The target is the ribosomal protein S18 acetylase RimI-like enzyme.

Target sequence: MVNAASSSVRVRSANANDLDALVELSVGIQQLHATGRPDLFRAPERASLRDFLRSRLDDTSIVLVAVDDGRAVGYVLAEELRRPVSPFRHPSHSLYVHHIAVAPYSQRTGVGKLLLDEISTYASSMGADAVRLDSWAFNDDAHDFFRTQGFVASNIVFERPLSAPTSSADR

Starting nanobody, numbered sequentially along the chain: QLQLVESGGGLVQAGGSLRLSCTASGSYIVMGWFRQGPGKEREFVAVILSRSDLTYYVDSVKGRFTISRDNAKNTLYLQMNSLKSEDTAVYYCAALTRSNPKKYYWGKGTRVTVSS

This is the structural model for those sequences.
């Protein structure tokens, strides 16, 4: 049942006191990606993730944390994007979601929906024309979740794997 | 029906300050301010989200205007500093509710006049 999270879970801007919790939540995201494409994604390393998240708390990024009974149970990291007109595209204004993570013990309790609803309300209130994100092809659970939240696919990236050349130095 | 009551408008010299208030009769998910200058369309000024306290400002007021709220009084504030003649407008309090999240409720407006 998803509705219980909306009555007890708070969503607020993250701050420096949340950093330890944000790091632990980000380990889960990074591990999922490293498992799905170990050729592309590094195994999670807490010090590097901490430095990254600290920087996001200090710049123009939007970082929201979901808190249940004093414990951080999820977060979202997003960025406002404005693109000027170009020969190929109309100008656009969007909110791009870089990370959304929910603690395993809080999944399927509506925390992800609360975070995305708040991001969507923010985007709408500033006049943005869309909330955007991408998700890797291996992450079927995320795709299903985003579809239930009203997201539709807008771009597909194709990849053609190539054989590695012989040794870079002498072959 | 959500009702919004603004106050705090008035005449001020350029460079001066004013603080607008808006009291809401009920719950909201977004509250904020729009303004309409003479002969112009109503334009966005600033909003605050009730759940997260995220704020967003139009570029022309960033650094000069601050939106805030007092939850005990269900009241929204707009602190306007370093006022310019182009800030002259009727300022409207606006709110979105959970039951009607796509259409703003509007106050009757409060006039701000900035003289040079």
């Amino acid at each position: 049942m998803v509705n219980a999270a909306s009555s007890s879970v708070r969503v607020r801007s993250a701050n420096a006191n949340d950093l330890d919790a944000l790091v632990e939540l980000s380990v889960g995201i990074q591990q999922l990606h490293a498992t799905g494409r170990p050729d592309l994604f590094r195994a999670p390393e807490r010090a590097s993730l901490r430095d990254f998240l600290r920087s996001r708390l200090d710049d123009t990024s939007i970082v929201l944390v979901a808190v249940d009974d004093g414990r951080a149970v999820g977060y979202v990291l997003a960025e406002e994007l404005r693109r000027p007109v170009s020969p190929f595209r109309h100008p656009s204004h969007s909110l791009y979601v870089h990370h959304i993570a929910v603690a395993p013990y809080s999944q399927r309790t509506g925390v992800g929906k609360l975070l995305l609803d708040e991001i969507s309300t923010y985007a709408s209130s500033m006049g943005a024309d869309a909330v955007r994100l991408d998700s890797w092809a291996f992450n079927d659970d995320a795709h299903d979740f985003f579809r239930t939240q009203g997201f539709v696919a807008s771009n597909i990236v194709f990849e053609r794997p190539l054989s590695a050349p012989t040794s870079s130095a002498d072959r | 029906q959500l009702q919004l009551v603004e106050s705090g408008g008035g005449l001020v010299q350029a460079g001066g300050s004013l603080r607008l208030s808006c009291t809401a009769s009920g719950s909201y998910i977004v509250m904020g301010w729009f303004r309409q200058g003479p002969g112009k369309e109503r334009e966005f000024v600033a909003v605050i989200l009730s759940r997260s306290d995220l704020t967003y400002y139009v570029d022309s007021v960033k650094g000069r205007f601050t939106i805030s709220r007092d939850n005990a009084k269900n009241t929204l504030y707009l602190q306007m500093n370093s006022l310019k003649s182009e800030d002259t407008a009727v300022y409207y309090c606006a709110a979105l509710t959970r039951s009607n999240p796509k259409k703003y409720y509007w106050g009757k407006g409060t006039r701000v006049t900035v003289s040079s």

Every structure and binding outcome here is a computer prediction, not a measurement.

How does the starting design fare with I29D, S50R and T55K together? The variant scores far below it, so the start remains the incumbent, the best design so far. Binder Thr55 makes a backbone hydrogen bond to target Tyr122, while binder Ile29 and Ser50 have no steady contacts. With three new charges, the nanobody cannot be placed reliably on the target, and no single edit can be blamed.

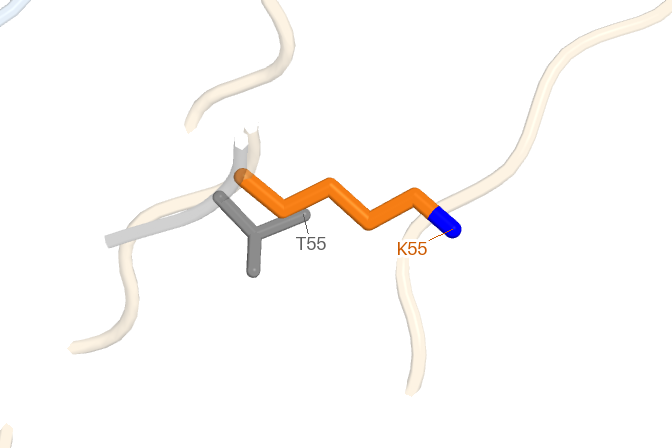
Close-up of T55K, old side chain gray and new one orange, with no target residues (blue in other close-ups) near enough to draw. In every panel, a dashed line is a polar contact in that particular model; the text goes by what most predictions agree on, which may be fewer bonds.

What comes of V47T, T55I and Y104L? This step scores far below the incumbent. Binder Val47 and Tyr104 each graze target Ser125 beforehand, and Thr55 supplies its backbone bond. The variant has no dependable pose, which leaves the three effects unresolved.

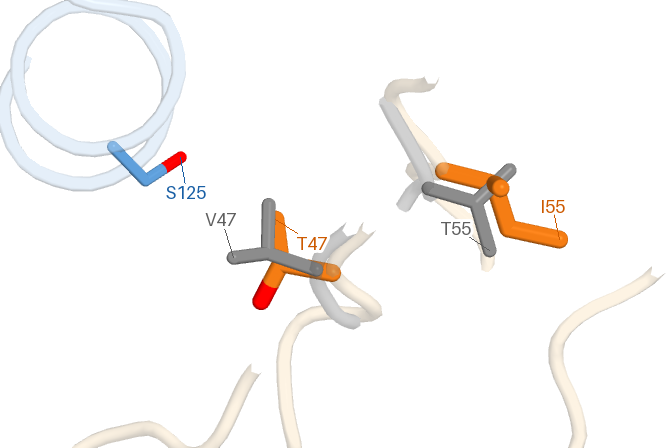
V47T and T55I overlaid on the incumbent's pose, with target Ser125.

Where do D53G, T55R and L96K leave the design? It scores above the incumbent, and all three edits carry forward. Binder Arg55 keeps the backbone bond to target Tyr122, and Gly53, like the aspartate before it, has no lasting contact. Binder Lys96 just reaches target Ser124, whereas leucine made no steady contact. So small a difference does not explain the gain or single out an edit.

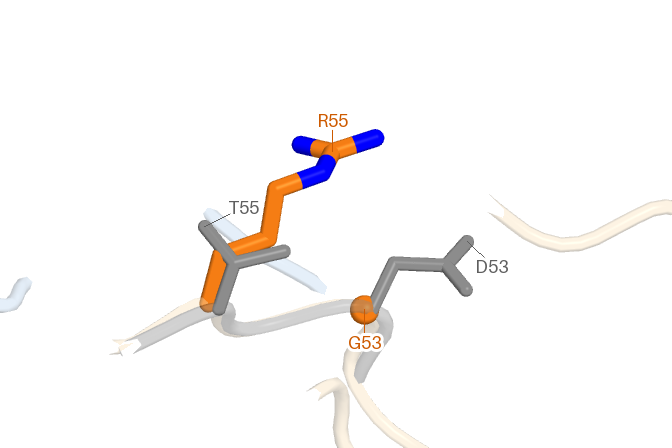
Close-up of the binder edits T55R and D53G.

What does R55K do? It scores about level with the incumbent, so Arg55 stays. Lysine preserves both the positive charge and the bond to target Tyr122. Because that bond uses the backbone, it is plausible that threonine, arginine and lysine can all support it.

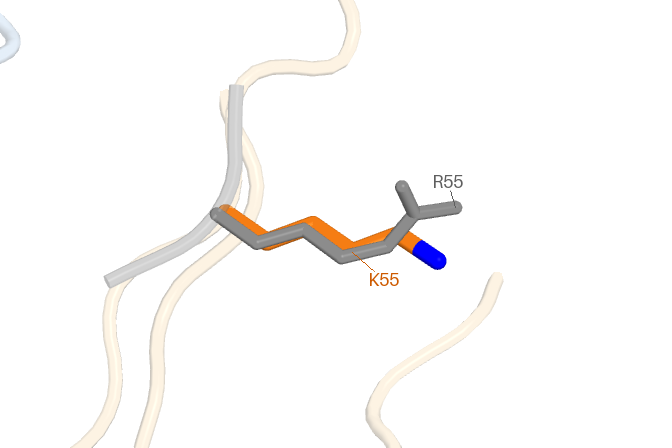
Close-up of the binder edit R55K.

How does R51W compare? Tryptophan scores far below arginine. In the incumbent, binder Arg51 lies against target Val11, Leu114 and Glu118 and forms a salt bridge with the glutamate. The variant finds no reliable placement, perhaps because a rigid, neutral ring system cannot replace a flexible, positive side chain there.

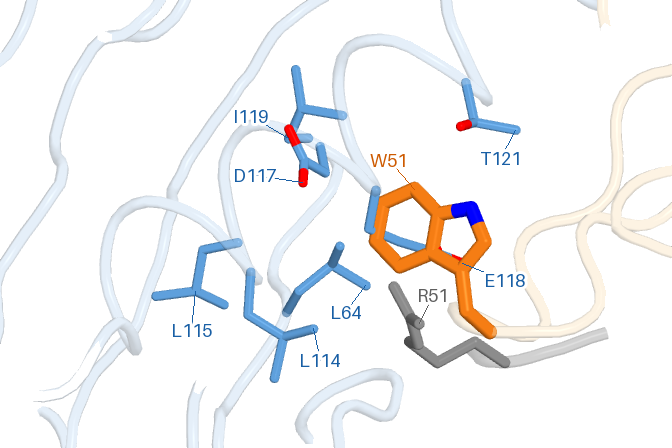
R51W overlaid on the incumbent's pose, near target Leu114, Glu118 and Thr121.

What is the effect of V30A? The variant scores far above the incumbent and takes its place. Binder Ala30, like valine, only brushes Thr121 and Ser125 on the target helix. The gains appear elsewhere: binder Ile29 now rests on target Thr121, binder Phe44 on target Met126, and binder Lys96 on target Ser125. The smaller side chain may let the surrounding surface settle closer to the helix.

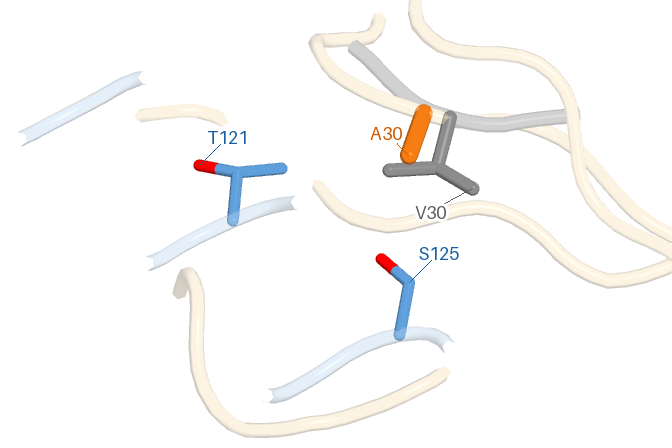
V30A beside target Thr121 and Ser125.

What happens with S52Y? It scores far below the new incumbent. Binder Ser52 fits against target Val11 and Glu118, hydrogen bonding to the glutamate through both backbone and side chain. Tyrosine touches those residues and target Arg10 but loses both bonds. The pose shifts: despite some new contacts, binder Arg51 leaves target Val11 and Glu118, and binder Leu54 leaves target Ile62. The ring seems too large for the serine's niche.

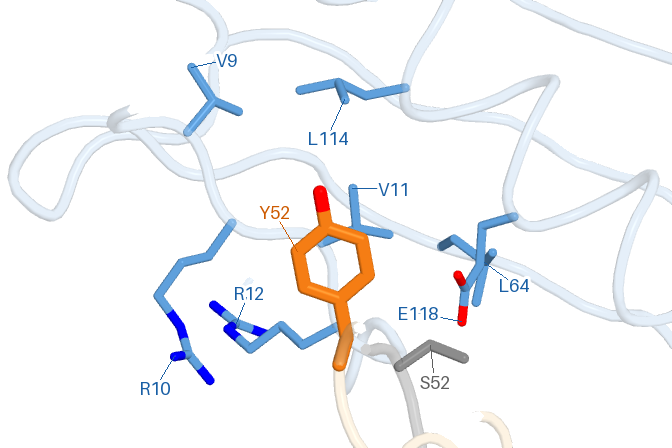
S52Y with target Arg10, Val11 and Glu118.

How does the design respond to Y104Q? The step scores below the incumbent. Binder Tyr104 lies against target Ser125 and hydrogen bonds to its backbone, whereas glutamine holds no steady contact. Binder Phe44 and Lys96 also lose their packing against the helix, suggesting that the tyrosine steadies this whole edge of the interface.

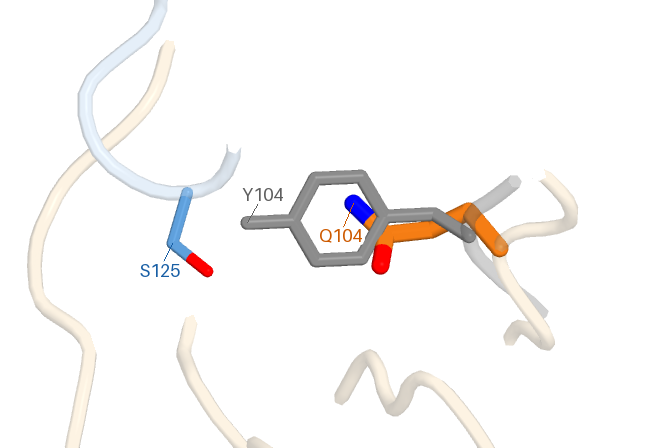
Y104Q with target Ser125.

Where does R51Y land? Tyrosine scores far below the incumbent's arginine. It retains contact with target Val11 and Glu118, adds Leu114 and hydrogen bonds to the backbone of target Val9. However, binder Arg55 loses its backbone bond to target Tyr122. That loss, or the missing positive charge beside Glu118, may outweigh the local gains.

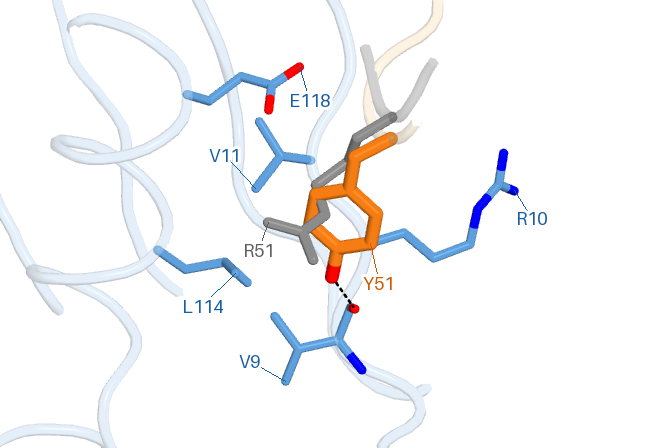
R51Y with target Val9, Val11, Leu114 and Glu118.

What follows from L54I? The design scores far below the incumbent. Binder Leu54 nestles into a hydrophobic patch formed by the target's strand residues Ile62 and Leu64 and its helical Tyr122. With isoleucine, no trustworthy pose emerges. The two side chains are isomers, so shape is the likely cause: isoleucine branches closer to the backbone.

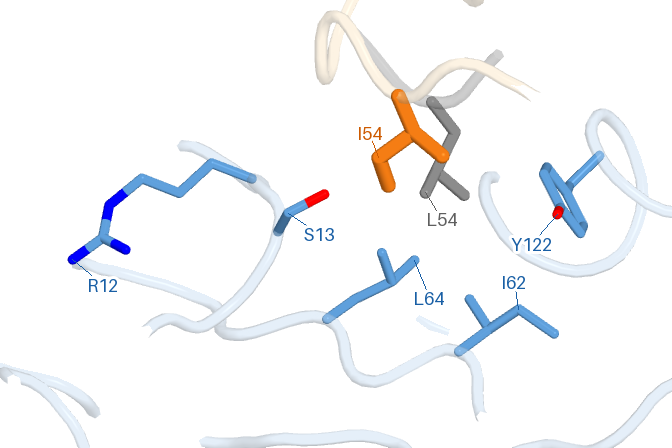
L54I with target Ile62, Leu64 and Tyr122.

How does I29Q turn out? It scores below the incumbent. Binder Ile29 sits snugly against target Thr121, which glutamine only skims. A nonpolar side chain probably suits the threonine's methyl group better than a flexible amide does.

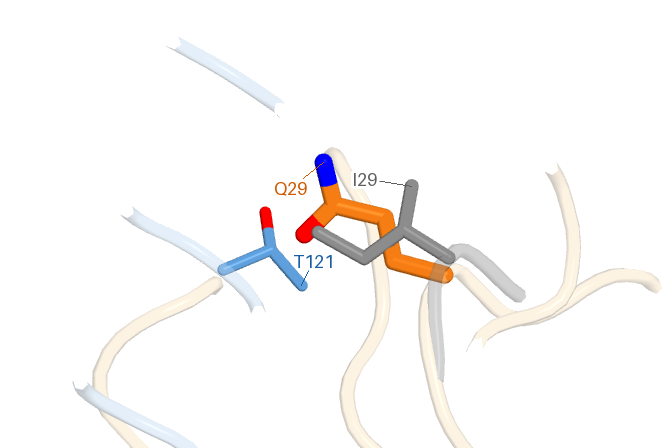
I29Q beside target Thr121.

What do R51K, R55I and K96R do in combination? Together they score far below the incumbent. The edits alter the binder's partners for target Val11 and Glu118, for Tyr122 and for Ser125, respectively, and the resulting pose is uncertain. Two edits conserve charge, but this step cannot show whether either is harmless alone.

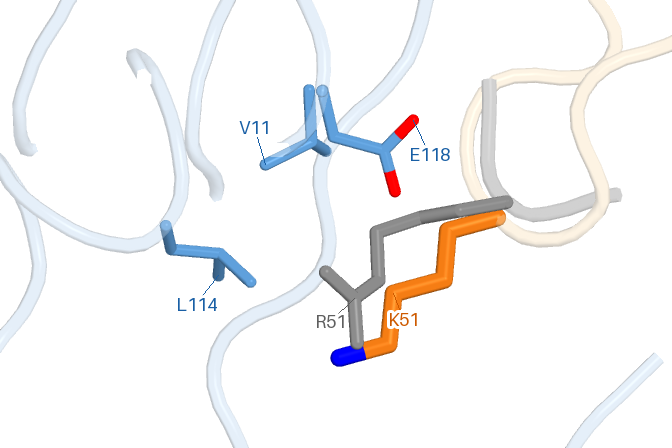
R51K with target Val11, Leu114 and Glu118.

How does V47N fare? Asparagine scores far below valine. Binder Val47 presses against target Ser125, while asparagine hydrogen bonds to it instead. Binder Lys96 likewise trades its packing for a bond to target Ser124. Meanwhile, binder Phe44 loses its packing with target Met126, as does binder Tyr56 with target Glu80. The new polar bonds apparently cannot repay the loss of close fit.

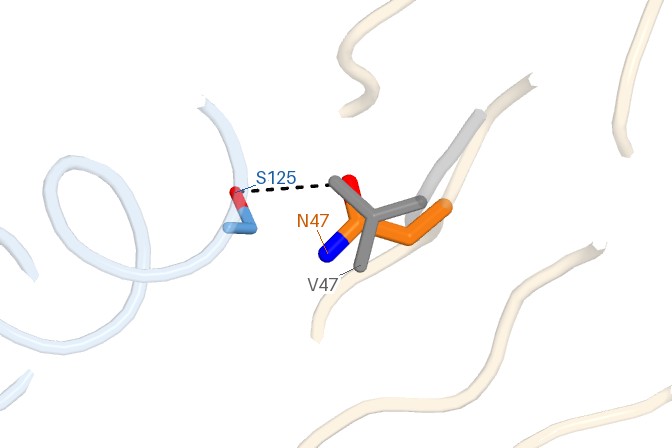
V47N beside target Ser125.

What is the result of V47L, R51F and P101H? The trio scores far below the incumbent. Beforehand, binder Val47 meets target Ser125, binder Arg51 meets target Val11 and Glu118, and binder Pro101 lightly touches target Ser124. Afterward, the nanobody has no convincing placement. Another aromatic at position 51 fits the earlier pattern, though its effect is not isolated here.

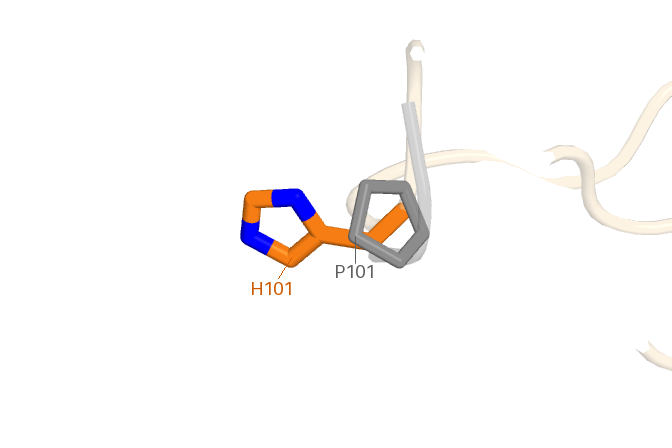
P101H overlaid on the incumbent's pose.

Where does S52R put the design? It scores far below the incumbent. Binder Ser52 offers two hydrogen bonds to target Glu118, while the arginine variant yields no reliable pose. A positive charge might seem suited to glutamate, but as with tyrosine, the site probably lacks room for a large side chain.

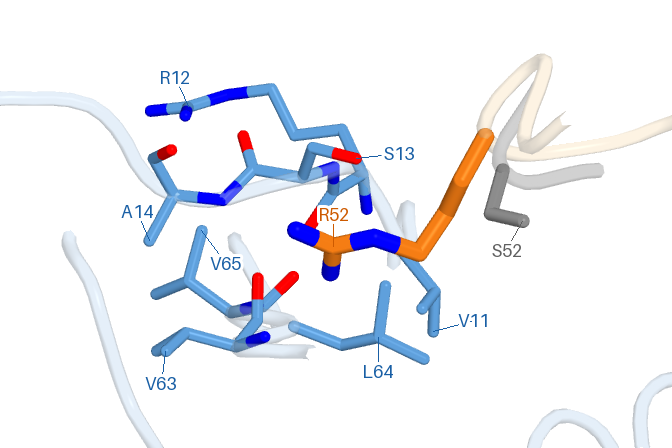
S52R overlaid on the incumbent's pose, near target Val11, Arg12 and Leu64.

The best design overall carries V30A, D53G, T55R and L96K. It scores far above the start, and its interface is predicted with confidence.

Final sequence: QLQLVESGGGLVQAGGSLRLSCTASGSYIAMGWFRQGPGKEREFVAVILSRSGLRYYVDSVKGRFTISRDNAKNTLYLQMNSLKSEDTAVYYCAAKTRSNPKKYYWGKGTRVTVSS

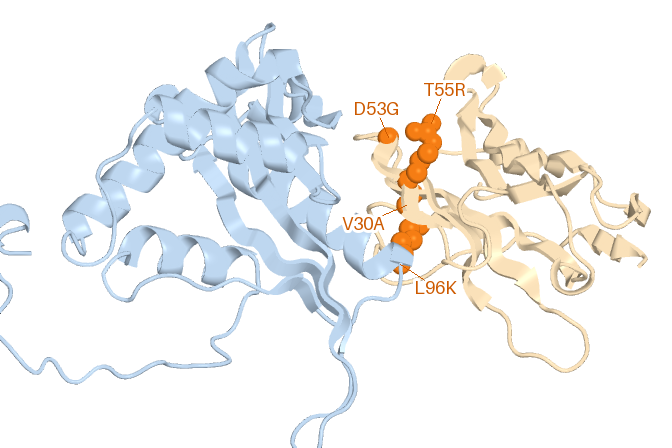
The final complex, target pale blue and binder pale orange, with side chains that differ from the start as orange spheres.

The predictions favor a binder that fits closely along the target helix from Glu118 to Met126 and reaches the adjacent strands. Binder positions 49 to 56 carry much of the interface. Around target Val11 and Glu118, the preferred pair is a flexible, positive Arg51 and a small, hydrogen-bonding Ser52. Binder Leu54 suits the hydrophobic patch, and position 55 bonds to target Tyr122 through its backbone, with arginine and lysine about equal. Two binder residues contribute but remain untested by edits: Leu49 lies on target Glu118, Thr121 and Tyr122, and Tyr56 hydrogen bonds to target Glu80 and Arg82.

Around target Thr121, Ser125 and Met126, the predictions favor a small Ala30, nonpolar Ile29 and Val47, and a hydrogen-bonding aromatic Tyr104 on the binder, with Phe44 and Lys96 adding packing. They disfavor aromatics at binder position 51, bulk at 52, isoleucine at 54, and polar amides in place of close packing at 29, 47 and 104.